# Substitutions in a minibinder against a MAPEG family protein

Target, a MAPEG family protein from Gemmatimonadota: MEGVAMSSYSLALVAAWFVLGQARIVLTSKLVEHRIDRPDPSQALAFTRAAVAARRDAANYDAQGRRLLPWYVAVARTYWALVTGVCGWAIYHV

Starting binder, 63 residues: PKEERKKLISKLKIYASFNIYYLKFIKEIREDDDDVAEIIGEIYQQILLYAYFIKILEYIDAQ

Co-folded model of the target and the binder:
Amino acid sequence: MEGVAMSSYSLALVAAWFVLGQARIVLTSKLVEHRIDRPDPSQALAFTRAAVAARRDAANYDAQGRRLLPWYVAVARTYWALVTGVCGWAIYHV
Amino acid sequence: PKEERKKLISKLKIYASFNIYYLKFIKEIREDDDDVAEIIGEIYQQILLYAYFIKILEYIDAQ
């Protein structure tokens, strides 16, 4: 009983995770083209708070990048919310 | 639930494989492009998260 409901819910969540992940990657690839300056490659791979903040700062993008940036921020926030929820759910049921 | 966990693991492996192939493809085409570092980082992060959840599910399956 619970197995069937859990499977359907879990499969839908994982599919949503995949779709959001791919959308995040596509938006990143478009935003990179509109960056006003290029950060050091070592900083580009960093996921420090400063590096994440720089990626979300409108001042670092041209006009087209600034139009895309709200979409990236929304997708990225939704992505991490979903990851956090899935992690919490998995830990609770271990 | 064991049958359903196997289905979930299978799906996660498919999604992880897709991103591994995608990462390989991008590295091959744009190997020296500094613009690509952020893209590589995000794909790699996603692969690691999928692998982590596969490991958790396999641990549960072994209990």

All structures and binding effects described here were computed, and experiments might show otherwise.

## 1. D35->Y

For D35->Y, the predicted call was better. In the binder's loop, D35 had contacted target V32 and formed a salt bridge with target R38. Tyrosine lay against target V32, R35 and P39 and hydrogen-bonded to D37 and the R38 backbone, while binder R30 gained a salt bridge to target E33. A ring with a polar tip probably suited this mixed surface. The candidate became the incumbent.

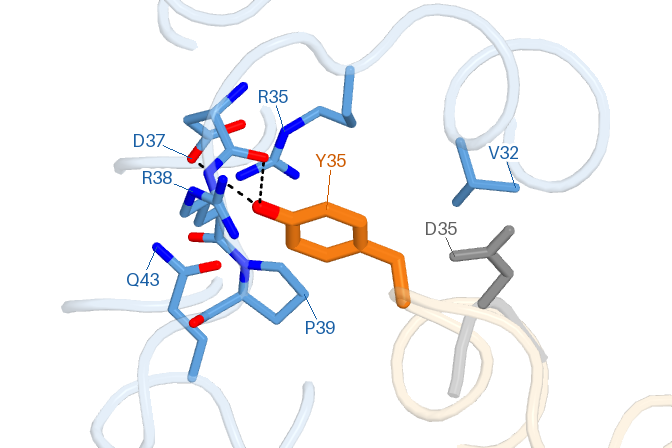
D35->Y near target V32, R35, D37, R38 and P39, with the old side chain gray, the new one orange and target residues blue. Here and below, any dashes link polar atoms that lie close in one sampled model; the description keeps to bonds found in a majority of the models.

## 2. L12->T, R30->I, E42->R

The model suggested that L12->T, R30->I and E42->R left affinity far lower than before. No reliable bound arrangement emerged. Binder L12 had contacted target V14 and W17, while binder R30 and E42 had paired with target E33 and R24, respectively. Placing arginine beside target R24 may have been repulsive, but the three effects could not be separated.

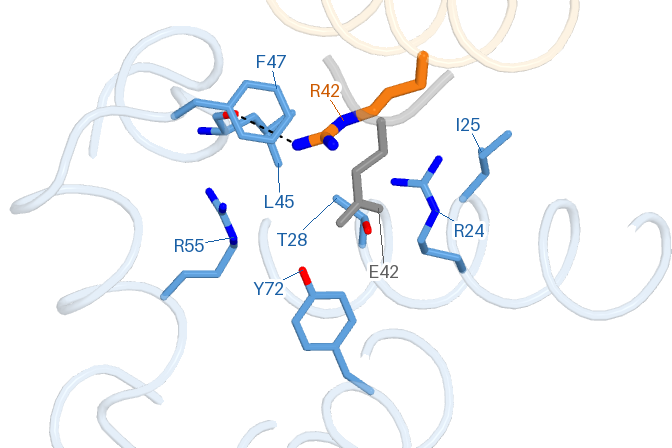
E42->R near target R24, T28, R55 and Y72.

## 3. E4->A, L12->F, Y15->W

Together, E4->A, L12->F and Y15->W rendered the binder less sticky in the prediction. Within its first helix, alanine gave up the hydrogen bond to target S7, phenylalanine retained target V14 and W17, and tryptophan kept V14 and F18 but lost A15. Binder L8 also lost target L11, and the binder's R30 salt bridge disappeared. The larger rings reached no new partners.

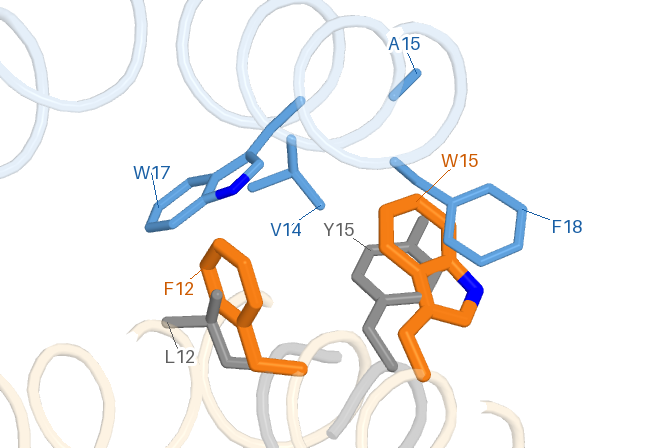
Y15->W and L12->F near target V14, A15, W17 and F18.

## 4. N19->A, Q46->E

As a variant of the incumbent, the candidate with N19->A and Q46->E was a much weaker predicted binder. Alanine removed a hydrogen bond to target Q22. Glutamate, in the second helix, kept the contacts with target G21 and Q22 but lost Y79. Either the missing hydrogen bonds or a poorly accommodated charge could have been responsible.

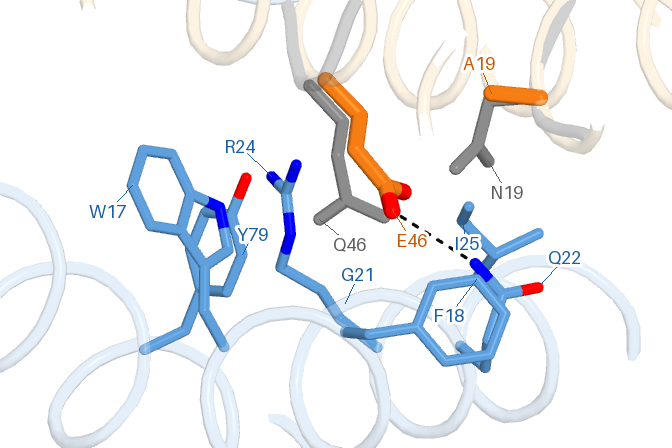
Q46->E and N19->A near target G21, Q22 and Y79.

## 5. E42->D

E42->D was expected to leave binding about unchanged. The shorter acid retained the salt bridge to target R24 and the hydrogen bond to T28, lost hydrogen bonds to Y72 and the R24 backbone, and added a salt bridge to R55. Negative charge therefore seemed more important here than length. The incumbent was retained.

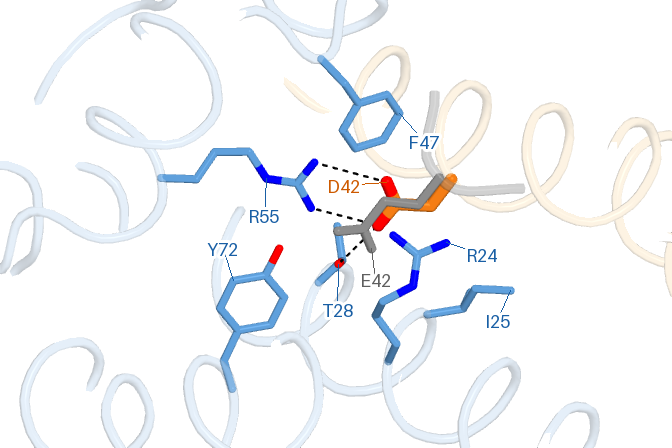
E42->D near target R24, T28, R55 and Y72.

## 6. Y22->L, E38->D, G41->H

The computed effect of Y22->L, E38->D and G41->H was favorable for binding. Leucine only grazed target I25, against which tyrosine had rested. Aspartate lost target V32 but kept the salt bridge to R55 and lay against that residue. Histidine engaged target A46 and F47, where glycine had offered almost nothing. Filling that space plausibly helped, although no substitution was tested alone. All three were carried forward.

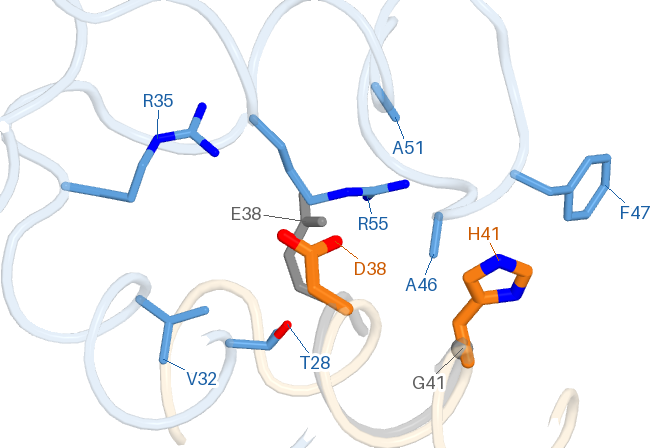
E38->D and G41->H near target V32, A46, F47 and R55.

## 7. Q46->Y, L49->A

For Q46->Y with L49->A, the predicted call was far worse. The candidate could not be placed on the target with confidence. Binder Q46 had fitted against target G21 and hydrogen-bonded to Y79, and binder L49 had nestled among target W17, W80 and V83. Tyrosine may have crowded the first site, and alanine may have underfilled the second.

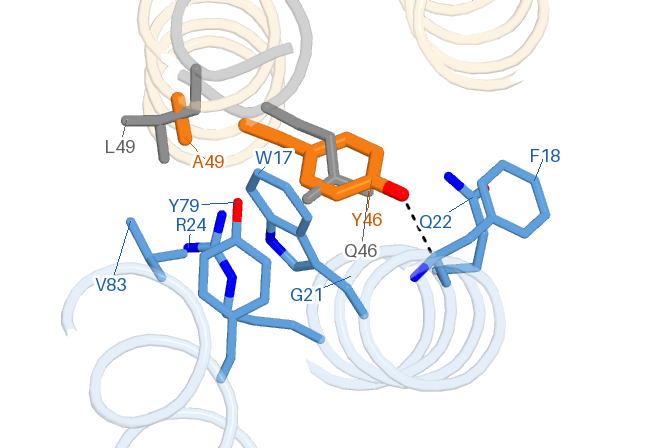
Q46->Y and L49->A near target W17, G21, Y79 and V83.

## 8. E4->A, D34->T, Y50->W

The model suggested that E4->A, D34->T and Y50->W lowered affinity greatly. Alanine still touched target S7, threonine lost target P39, and tryptophan extended the contact with target W17 to V14 and F18. However, binder L12 lost target W17, binder Y15 lost target A15, and the binder's R30 salt bridge broke. The bulkier ring may have displaced its neighbors, though its effect was not isolated.

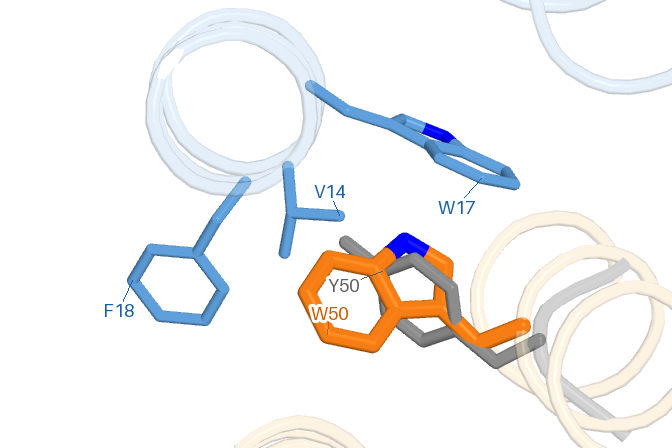
Y50->W near target V14, W17 and F18.

## 9. F18->W, H41->Y, I43->M

In the prediction, F18->W, H41->Y and I43->M made the binder far less sticky. Tryptophan stayed against target F18 and exchanged packing with Q22 for a hydrogen bond. Tyrosine kept target A46 and F47, and methionine kept target I25. These largely preserved contacts did not explain the loss.

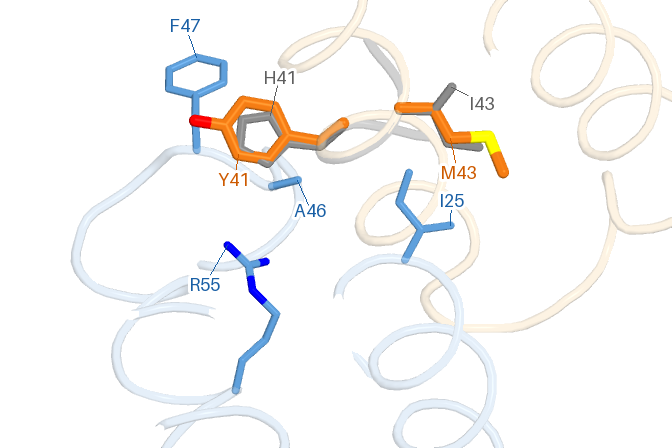
H41->Y and I43->M near target I25, A46 and F47.

## 10. L8->F, R30->M

Relative to the incumbent, L8->F with R30->M gave a much weaker predicted binder. Its position on the target was uncertain. Binder L8 had fitted against target S10, L11 and V14, where a rigid ring may have been awkward, and uncharged methionine could not replace the salt bridge to target E33.

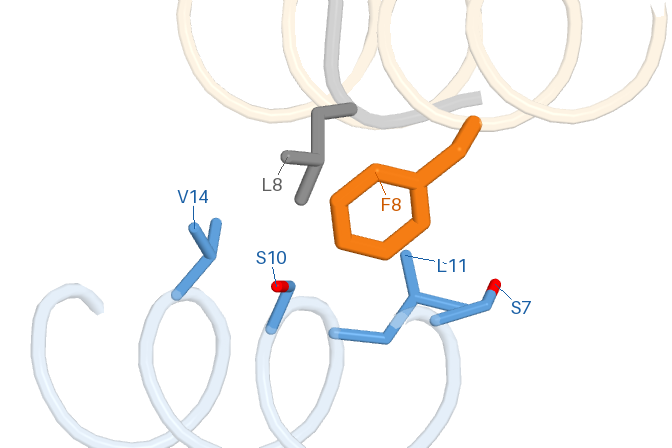
L8->F laid onto the earlier design's pose, near target S7, S10, L11 and V14.

## 11. A37->V

A37->V was expected to have little effect on binding. Alanine had only brushed target A46, and valine made similarly marginal contact with A44 and A46. The position was probably too peripheral for a little extra bulk to matter, and the substitution was not kept.

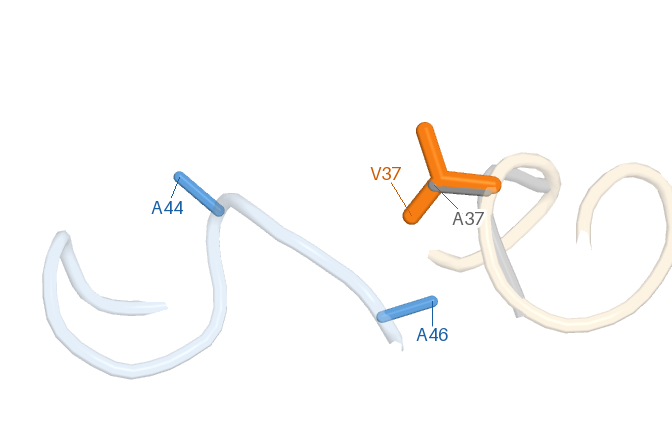
A37->V near target A44 and A46.

## 12. F53->V, I56->A

The computed effect of F53->V and I56->A was roughly neutral for binding. Valine retained target W17 but lost V86 and A90, and alanine gave up a faint contact with target V94. The lost contacts apparently contributed little in this background. The incumbent remained.

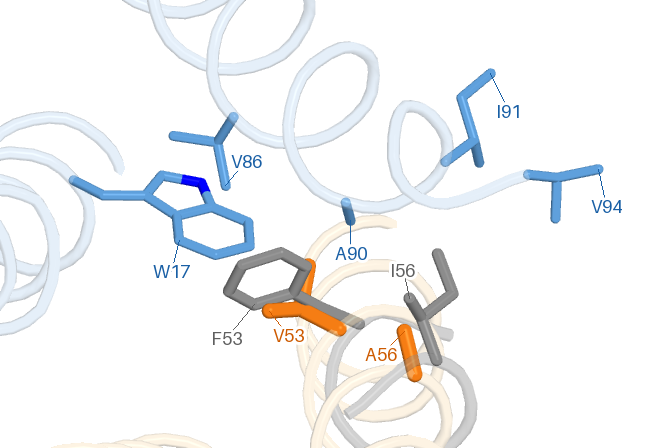
F53->V and I56->A near target W17, V86, A90 and V94.

## 13. Y50->D

For Y50->D, the predicted call was far worse. Aspartate replaced ring packing against target W17 with a hydrogen bond. Binder Y15 shifted from target V14 and A15 toward W17 and Q22, and binder F18 lost target F18. A small charged group probably suited this hydrophobic patch poorly. Since the candidate with tryptophan here had also fared badly, aromatic character alone might not suffice.

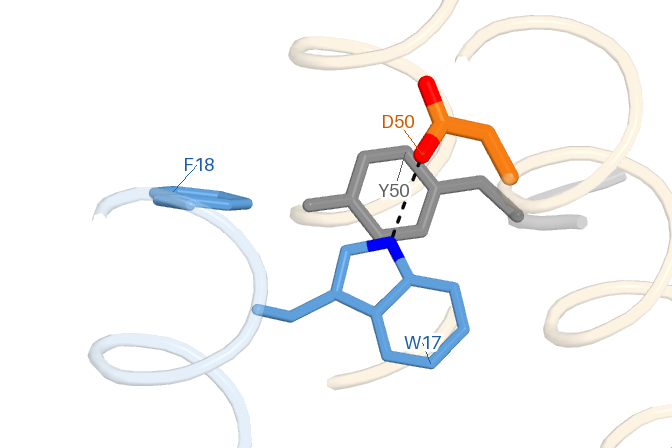
Y50->D near target W17 and F18.

## 14. R30->Y

The model suggested that R30->Y left affinity far below the incumbent's. Tyrosine lost the salt bridge to target E33 and found no lasting partner; a new bridge from binder D38 to target R35 did not compensate. This isolated substitution pointed to a need for positive charge, consistent with the earlier isoleucine and methionine candidates.

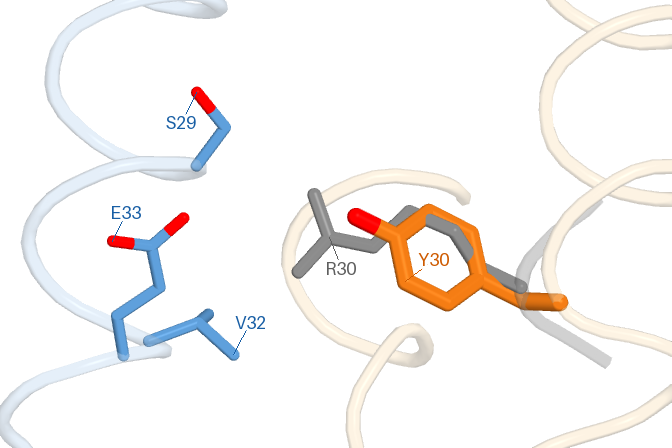
R30->Y near target S29, V32 and E33.

## 15. D38->Q, Y59->F

D38->Q and Y59->F rendered the modelled binder much less sticky. Glutamine lost the salt bridge to target R55, whereas phenylalanine preserved the contact with target V94. The binder's loop also lost contacts with target E33, D37 and P39. Removing the charge seemed the likelier cause, although the pair was not separated.

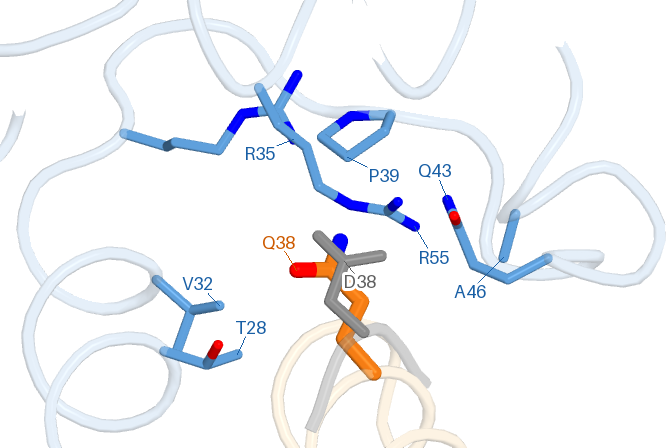
D38->Q near target V32, R35 and R55.

## 16. Y35->D

As a variant of the incumbent, Y35->D was a far weaker predicted binder. The restored aspartate touched only target V32, abandoning R35, D37 and P39. Binder R30 and D34 also lost their partners, target E33 and P39. Together with the first candidate, this suggested that tyrosine anchored the whole loop.

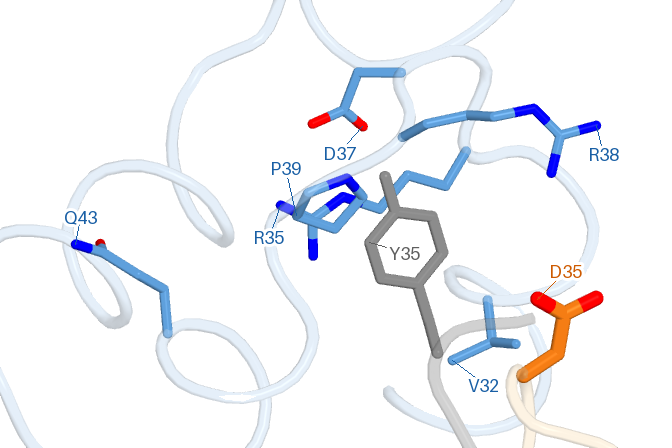
Y35->D near target V32, R35, D37 and P39.

## 17. Y52->F, Y59->K

Y52->F and Y59->K were expected to strengthen binding. Binder Y52 had made no persistent contact, but phenylalanine settled against target C87 and I91. Lysine retained target V94, while binder F53 gained target C87 and binder I56 gained target I91. Removing the hydroxyl at position 52 may have let the helix approach this nonpolar surface, though lysine could also have contributed. The candidate became the incumbent.

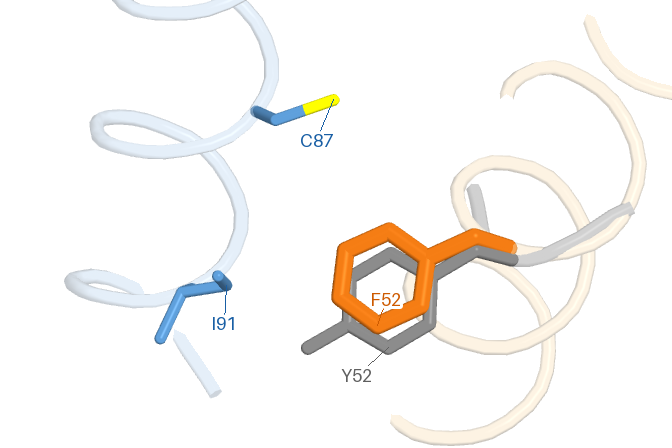
Y52->F near target C87 and I91.

## 18. L8->A, E42->P, F53->N

The computed effect of L8->A, E42->P and F53->N was strongly unfavorable for binding. No dependable complex was obtained. Alanine shortened the side chain facing target S10, L11 and V14, and asparagine put a polar group where phenylalanine had met target W17, V86, C87 and A90. Proline removed the acid paired with target R24 and may have distorted the second helix. Their individual contributions were unresolved.

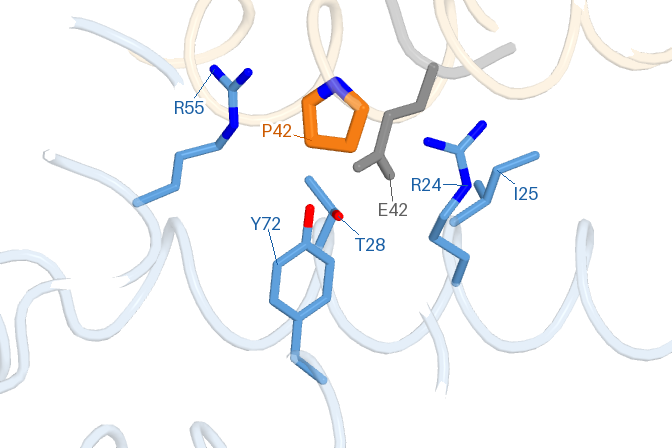
E42->P laid onto the earlier design's pose, near target R24, T28 and Y72.

## 19. Q46->D, L49->H

For Q46->D with L49->H, the predicted call was worse. Aspartate kept target Y79 and gained a salt bridge to R24 but lost G21 and Q22. Histidine kept target W80 and V83 and hydrogen-bonded to Y79 but lost W17. The new polar interactions apparently did not offset the loss of fit, and the incumbent stood.

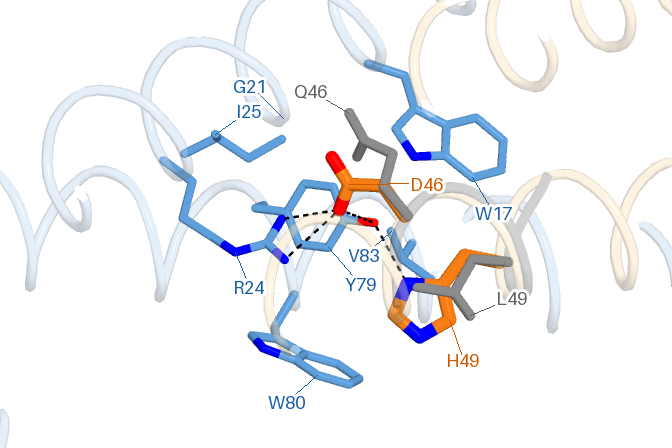
Q46->D and L49->H near target W17, G21, R24, Y79, W80 and V83.

## Final design and target preferences

The best design was candidate 17, carrying Y22->L, D35->Y, E38->D, G41->H, Y52->F and Y59->K. It had a confidently modelled interface and was predicted to bind far better than the starting design.

Final binder: PKEERKKLISKLKIYASFNIYLLKFIKEIREDDDYVADIIHEIYQQILLYAFFIKILEKIDAQ

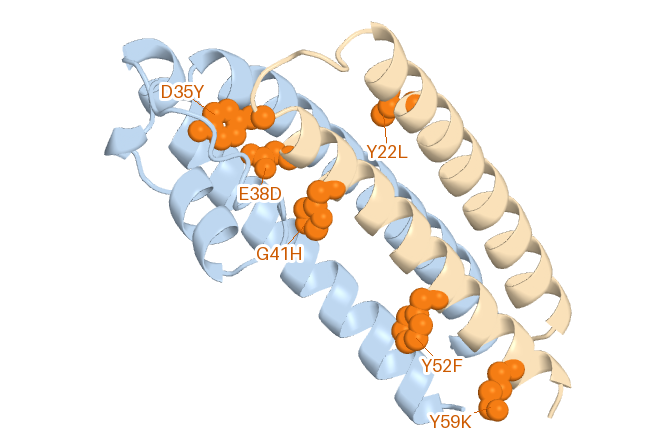
The final complex, with the target pale blue, the binder pale orange and side chains that differ from the start as orange spheres.

Single substitutions showed most clearly what the predictions favored in the binder: tyrosine at 35 against the target's loop, arginine at 30 opposite target E33, and tyrosine over aspartate at 50 against target W17. Either acid served at 42, beside target R24.

Combined substitutions more tentatively favored an acid at binder position 38 for target R55, histidine at 41 against target A46 and F47, and phenylalanine at 52 against target C87 and I91. They also supported keeping binder N19 and Q46 as neutral hydrogen-bonding partners for target Q22, and binder L8, L12, Y15 and L49 on the hydrophobic surface around target V14 and W17.

The predictions disfavored removing paired charges, introducing polar groups into the hydrophobic patch, and enlarging side chains that already fitted, even when the replacement touched more of the target.